The target is the eukaryotic cytochrome c oxidase copper chaperone, a small protein that helps supply copper to that mitochondrial enzyme. Its site comprises a lysine-rich loop, a helical surface and the C-terminal tail.

Target sequence: MGNVSEKVEAASTSTTPNNETPKKLKPCCACPETKKVRDACIIENGEENCKHLIEAHKECMRKAGFNI

Starting antibody Fv: VH: QVQLVQSGAEVKKPGSSVKVSCKASGYTFTDFDISWVRQAPGQGLEYLGIIDPFDLMTNYNEKFKGRVTITADKSTSTAYMELSSLRSEDTAVYYCAREPDDETPEEENPMVWGQGTMVTVSS VL: DVVMTQSPLSLPVTLGQPASISCRSSQSLLDSKGDYQVYWFQQRPGQSPRRLIYKVSNRDSGVPDRFSGSGSGTDFTLKISRVEAEDVGVYYCMQNLYLPFTFGQGTKLEIK

Computed backbone of the complex, before any changes:
């Protein structure tokens, strides 16, 4: 009588992070964390007091393939 | 209420450029992205690029290899698309469209298209 | 680029009968919020496209309830329960999750 179920529980199904290289998302969604922080700062403090957060978001968007 | 009105039809020679305007009204221009799409006669829809009018950030379809430039003027609530080095296969109707915003409630979030601008490229 | 494949490309339908249009994407269109970013447009002759369905199954305001959308994964469907004369036109599926945004080839609906 055949018993089956070779239980291969090797926990080394490690996924390489390479398949997580981001595809180019639309602008609203490409850099949500820096956008959220930038927008919150601008609303509360005015744009002139948020330059480092504005630049951080621009850098994220450049890495995502946007022209800015 | 929300409206995108485009500039009129154009007839162009190969090798020249065309610049199509898209004037927005009925909403805050900087709150929504503007995309550009074209349609050759009897053919389907093809994406050209997108601009965020808030910070003027753009992305272009690489198919056009730098022939497309998209700009916006906040003071007139107008977006522009320029296509250079025109070829006969660029003959199409060109549309601007206001993209929905993922953080805007759906009732306030319709996608709105301009009326289209026919660009004819012929010798 | 994400490829959106529609079938059929030509759809003659008898007035009052149902119609169904299939759209397949070359990859998942599921966003981080759990929504599929798939849209259906209608283009009547001589007009700009009009959005019918957003995020797979949601009708836009003013769209008759005979239009419905469904699907998940990479397979999506637009259905018209009873075709009317005003439904003549070309129907496109579209994805706007990944740039460049891409459209299906279009399905021309005609009354036979």
């Amino acid at each position: 009588m055949g018993n089956v179920s070779e239980k291969v529980e090797a926990a080394s199904t490690s996924t390489t992070p390479n398949n997580e290289t981001p595809k180019k998302l639309k602008p609203c969604c490409a850099c949500p964390e820096t956008k959220k922080v930038r927008d919150a700062c601008i609303i509360e403090n005015g744009e002139e007091n948020c330059k480092h957060l504005i630049e951080a978001h621009k850098e994220c968007m450049r890495k995502a393939g946007f022209n800015i | 209420q929300v409206q995108l009105v485009q500039s009129g039809a154009e007839v162009k020679k190969p090798g020249s450029s065309v610049k199509v305007s898209c004037k927005a009204s009925g909403y805050t221009f900087t709150d929504f992205d503007i995309s550009w799409v074209r349609q050759a006669p009897g053919q389907g829809l093809e994406y050209l690029g997108i601009i965020d009018p808030f910070d003027l950030m753009t992305n272009y379809n690489e198919k056009f290899k730098g022939r497309v430039t998209i700009t916006a003027d906040k003071s007139t609530s107008t977006a522009y698309m320029e296509l250079s080095s025109l070829r006969s296969e660029d003959t199409a109707v060109y549309y601007c469209a206001r993209e929905p915003d993922d953080e805007t409630p759906e009732e306030e979030n319709p996608m709105v298209w301009g009326q289209g601008t026919m660009v004819t490229v012929s010798s | 680029d994400v490829v959106m494949t529609q079938s059929p490309l030509s759809l003659p339908v008898t007035l009052g009968q149902p119609a169904s249009i299939s759209c397949r994407s070359s990859q998942s269109l599921l966003d981080s919020k759990g929504d599929y970013q798939v849209y259906w447009f209608q283009q009547r002759p001589g007009q700009s496209p009009r959005r019918l369905i957003y995020k797979v199954s949601n009708r836009d305001s003013g769209v008759p309830d005979r239009f419905s959308g469904s699907g998940s994964g990479t397979d999506f469907t637009l259905k018209i329960s009873r075709v009317e004369a005003e439904d003549v036109g070309v129907y496109y599926c579209m994805q706007n999750l990944y740039l460049p945004f891409t459209f299906g080839q279009g399905t021309k609906l005609e009354i036979k």

Numbering is sequential along each chain, and residues not marked heavy or light belong to the target. All structures and changes in binding here come from computation, not experiment.

What does glutamine do in place of heavy Glu99, a CDR-H3 residue with no lasting target contact? The mutant scores above the starting design and becomes the current lead. Glutamine makes no steady contact either, so the contacts do not explain the gain.

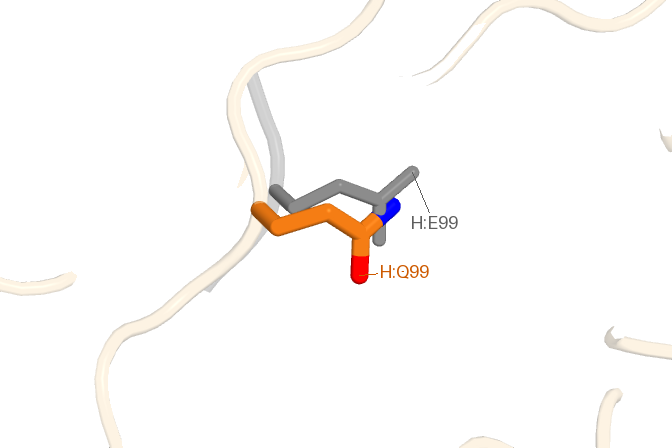
Glutamine (orange) replaces heavy Glu99 (gray), with no target residue (blue in other close-ups) near enough to draw. Only one of the repeated predictions is pictured each time, with dashes for its possible hydrogen bonds; only those that persist from model to model count as bonds in the text.

Light Leu99, in CDR-L3, forms a backbone hydrogen bond with Lys24 and rests against Lys24, Lys26 and Phe66. How does glutamine fare in its place? By the model, this mutant is far less likely to bind than the current lead. No reliable pose emerges, perhaps because a polar amide suits the phenyl ring and lysine carbon chains poorly.

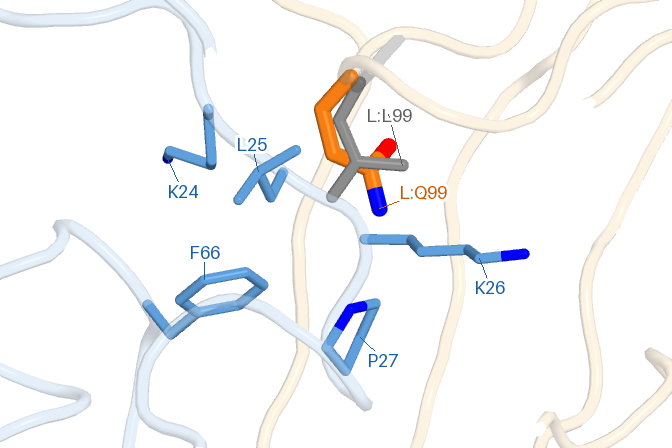
Glutamine in place of light Leu99 is overlaid on the earlier pose, near Lys24, Lys26 and Phe66.

What about tyrosine in place of the same light Leu99? It scores far below the current lead, again without a dependable pose. The ring may be too bulky for the space leucine fills.

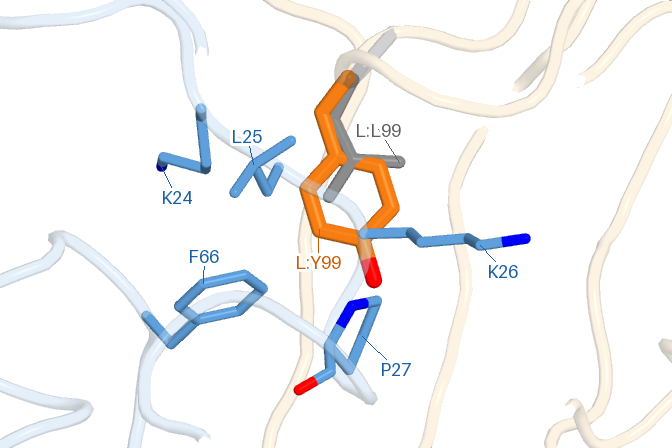
Tyrosine in place of light Leu99 is overlaid on the earlier pose, beside Lys24, Lys26 and Phe66.

What if tyrosines stand in place of both light Leu99 and light Phe101, which lies against Lys26? The pair scores far below the current lead, and its placement is uncertain. Tyrosine at light 99 does as much alone, so the second mutation cannot be judged.

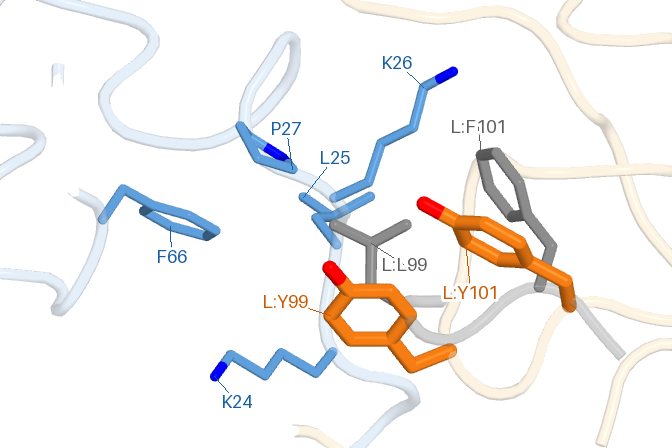
Tyrosines in place of light Leu99 and light Phe101 appear with Lys24, Lys26 and Phe66.

Heavy Met57, in CDR-H2, touches Pro27, Met61, Phe66 and Ile68, while light Gln27, in CDR-L1, touches Lys23. What follows from tyrosine in place of the first and glutamate in place of the second? The model makes this mutant less likely to bind than the current lead. Glutamate gains a salt bridge to Lys23, but tyrosine misses Pro27, and nearby heavy residues lose contacts with Asn67 and Ile68. The ring may unsettle CDR-H2, though neither mutation is tested alone.

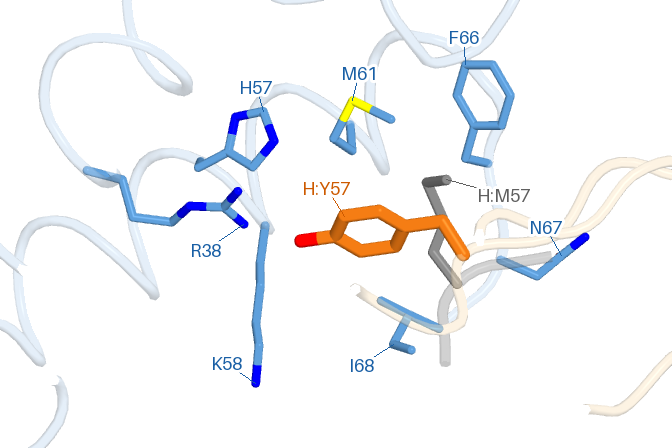
Tyrosine in place of heavy Met57 is shown with Met61, Phe66 and Ile68.

Heavy Asp55, in CDR-H2, forms a salt bridge with Arg38 and touches Ile68. What happens with leucine in its place? The mutant scores above the current lead and takes over, carrying heavy Gln99 along. Leucine lies against Lys58, and heavy Phe54 now reaches Glu47. Nonpolar packing here may be worth more than a salt bridge, whose charges must shed water to pair.

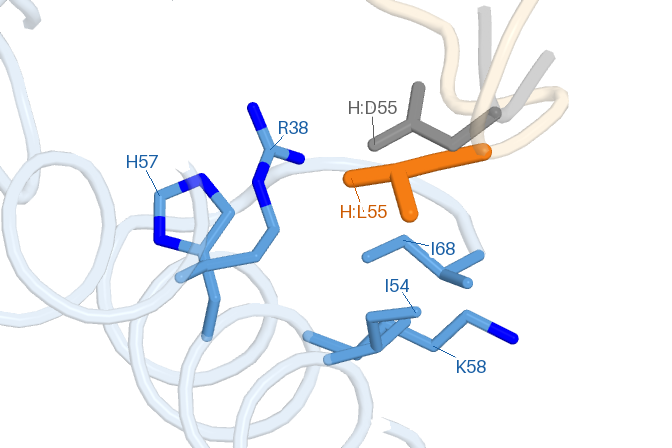
Leucine in place of heavy Asp55 is shown with Arg38, His57, Lys58 and Ile68.

Heavy Thr58 hydrogen-bonds to Asn67 through its backbone. Does asparagine in its place matter? The mutant scores about level with the current lead and is not kept. Asparagine adds a hydrogen bond to Asn67, but that probably just replaces one to water.

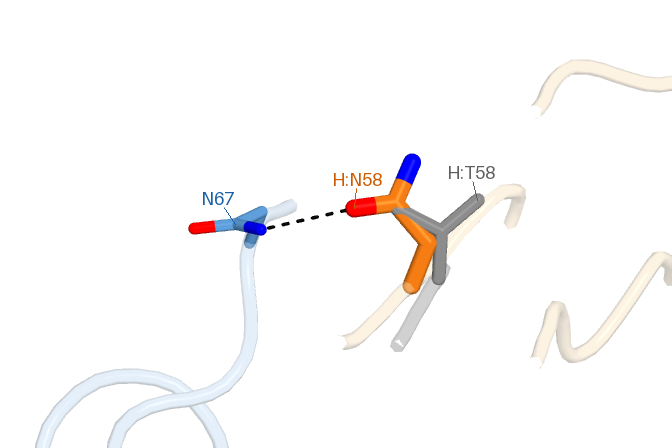
Asparagine in place of heavy Thr58 appears beside Asn67.

How does aspartate do in place of light Gln37, a CDR-L1 residue hydrogen-bonded to Lys26? By the model, binding is about as likely as for the current lead, which stays. The hydrogen bond becomes a salt bridge, whose attraction may be offset by the cost of burying charge.

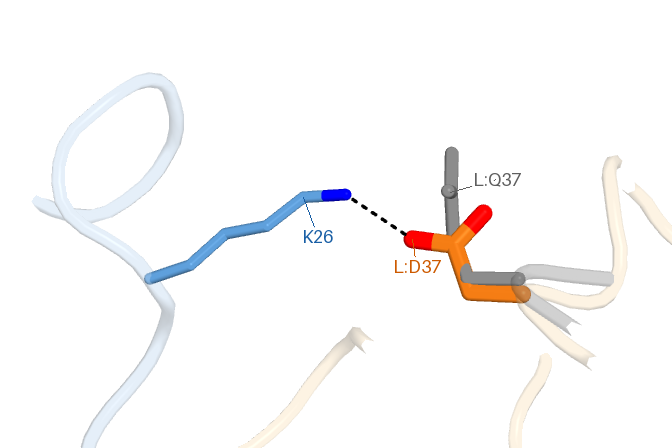
Aspartate in place of light Gln37 appears beside Lys26.

Heavy Phe54, in CDR-H2, rests on Arg38, Ile42 and Glu47. What comes of aspartate in its place, together with serine in place of heavy Thr58, the partner of Asn67? This mutant scores far below the current lead. Aspartate only grazes Arg38, while serine keeps the backbone pairing with Asn67. Losing the ring is the likelier cause, although the two effects are not separated.

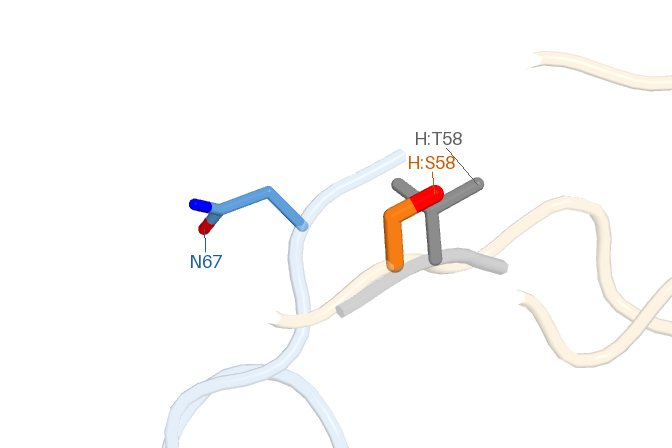
Serine in place of heavy Thr58 is drawn with Asn67.

Heavy Asp102, in CDR-H3, forms a salt bridge with Lys26 and touches Cys28, while light Tyr98, in CDR-L3, lies against Lys23 and Leu25. What if glutamate replaces the aspartate and lysine the tyrosine? Binding is less likely than for the current lead, by the model. Glutamate keeps the bridge and reaches Cys29, whereas the new lysine loses Leu25 and sits close to Lys23. Repulsion between like charges is plausible, but either mutation could be responsible.

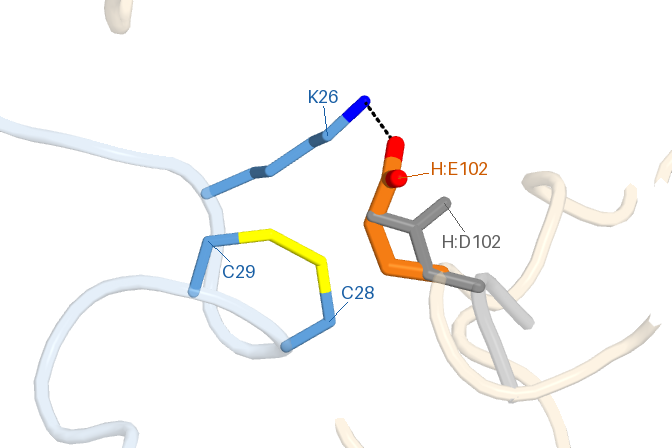
Glutamate in place of heavy Asp102 is drawn with Lys26, Cys28 and Cys29.

What about aspartate in place of heavy Met57, amid Pro27, Met61, Phe66 and Ile68, with phenylalanine in place of light Tyr98, against Lys23 and Leu25? The mutant scores far below the current lead and has no trustworthy pose. A charge in that nonpolar patch seems more damaging than a lost hydroxyl, though neither is isolated.

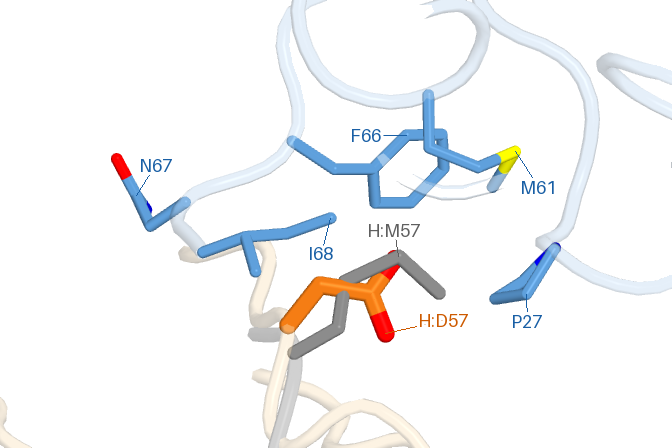
Aspartate in place of heavy Met57 is overlaid on the earlier pose, near Pro27, Met61, Phe66 and Ile68.

How does asparagine fare in place of light Tyr98, the neighbor of Lys23 and Leu25? It scores about the same as the current lead, and tyrosine stays. Asparagine touches only Lys23, and light Leu97 loses its backbone hydrogen bond to Lys26, suggesting that both the ring and that bond are dispensable.

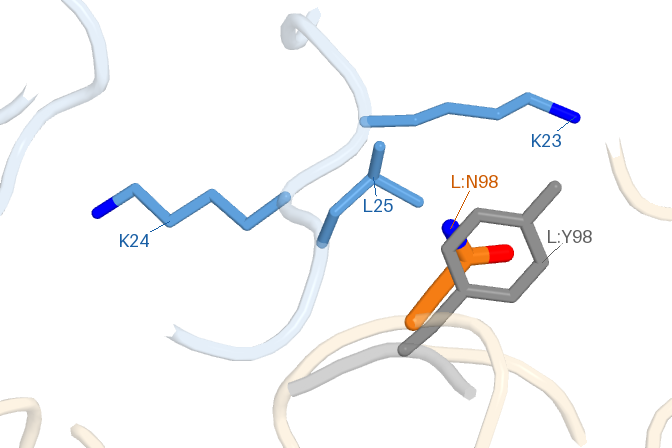
Asparagine in place of light Tyr98 is shown with Lys23, Lys24 and Leu25.

What does histidine do in place of heavy Phe54, over Arg38, Ile42 and Glu47? The model finds this mutant far less likely to bind than the current lead. Histidine merely brushes Glu47, and heavy Leu55 shifts from Lys58 to Ile68. Taken with the aspartate mutant, this suggests a need for a large nonpolar side chain.

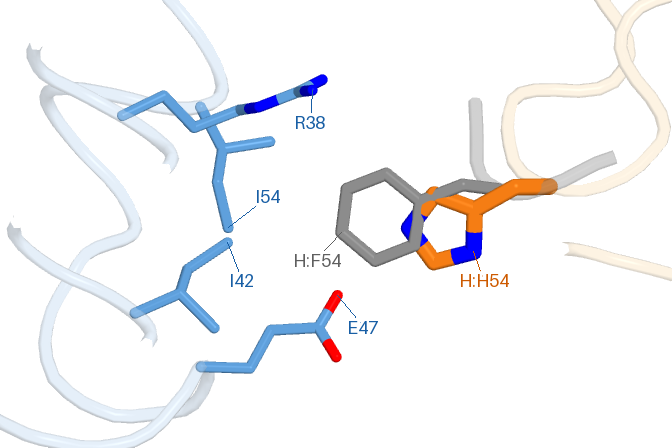
Histidine in place of heavy Phe54 is shown with Arg38, Ile42, Glu47 and Ile54.

Light Asn96, in CDR-L3, hydrogen-bonds to Lys26 through its backbone. What happens with glutamate in its place? The mutant scores far below the current lead. A salt bridge to Lys26 replaces the backbone bond. Heavy Asp102 already pairs with that lysine, so another, longer acid may crowd the site.

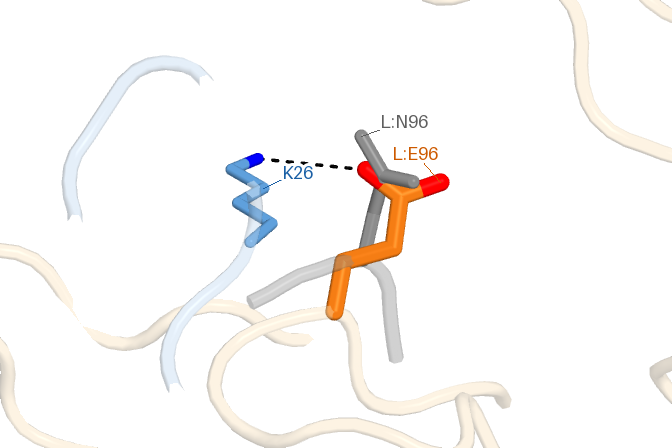
Glutamate in place of light Asn96 appears beside Lys26.

Heavy Met57 touches Pro27, Met61, Phe66 and Ile68, whereas heavy Thr104, in CDR-H3, has no stable contact. What results from alanine in place of the methionine and isoleucine in place of the threonine? By the model, the mutant is more likely to bind than the current lead, and both mutations are kept. Alanine touches only Ile68, isoleucine makes no steady contact, and heavy Leu55 gains His57 and Met61. The smaller residue may let that leucine settle against the helix, but neither mutation can be credited alone.

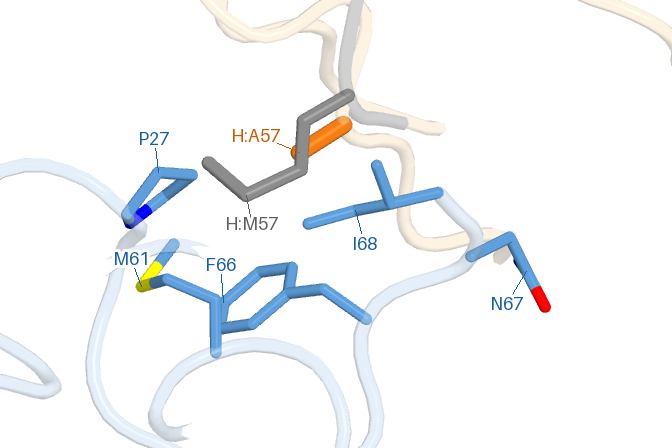
Alanine in place of heavy Met57 is drawn with Pro27, Met61, Phe66 and Ile68.

The best design therefore carries heavy Gln99, heavy Leu55, heavy Ala57 and heavy Ile104, with the light chain unchanged. It scores far above the start, and its interface is predicted with confidence.

Final sequence: VH: QVQLVQSGAEVKKPGSSVKVSCKASGYTFTDFDISWVRQAPGQGLEYLGIIDPFLLATNYNEKFKGRVTITADKSTSTAYMELSSLRSEDTAVYYCARQPDDEIPEEENPMVWGQGTMVTVSS VL: DVVMTQSPLSLPVTLGQPASISCRSSQSLLDSKGDYQVYWFQQRPGQSPRRLIYKVSNRDSGVPDRFSGSGSGTDFTLKISRVEAEDVGVYYCMQNLYLPFTFGQGTKLEIK

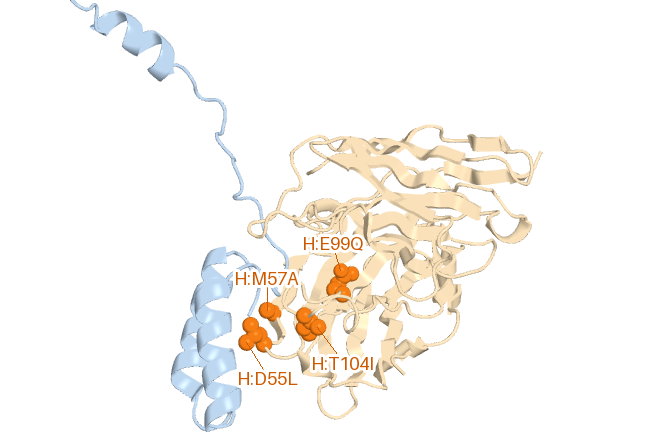
The final complex shows the target in pale blue and the binder in pale orange, with side chains that differ from the start as orange spheres.

Along the target's helices, the predictions favor nonpolar packing: phenylalanine at heavy 54 against Arg38 and Glu47, and leucine at heavy 55 against His57, Lys58 and Met61. At the tail, heavy 58 pairs its backbone with Asn67, and heavy 57 accommodates methionine or alanine, while tyrosine and aspartate there appear only in lower-scoring double mutants.

At the lysine-rich loop, they favor leucine at light 99 and asparagine at light 96, with heavy Asp102 and light Phe101 also holding Lys26. Light 37 tolerates aspartate, and light 98 asparagine. The predictions argue against polar or bulky replacements at light 99, polar ones at heavy 54, glutamate at light 96 and possibly positive charge near Lys23. Although the site is rich in lysine, no mutant that adds a salt bridge to it improves predicted binding.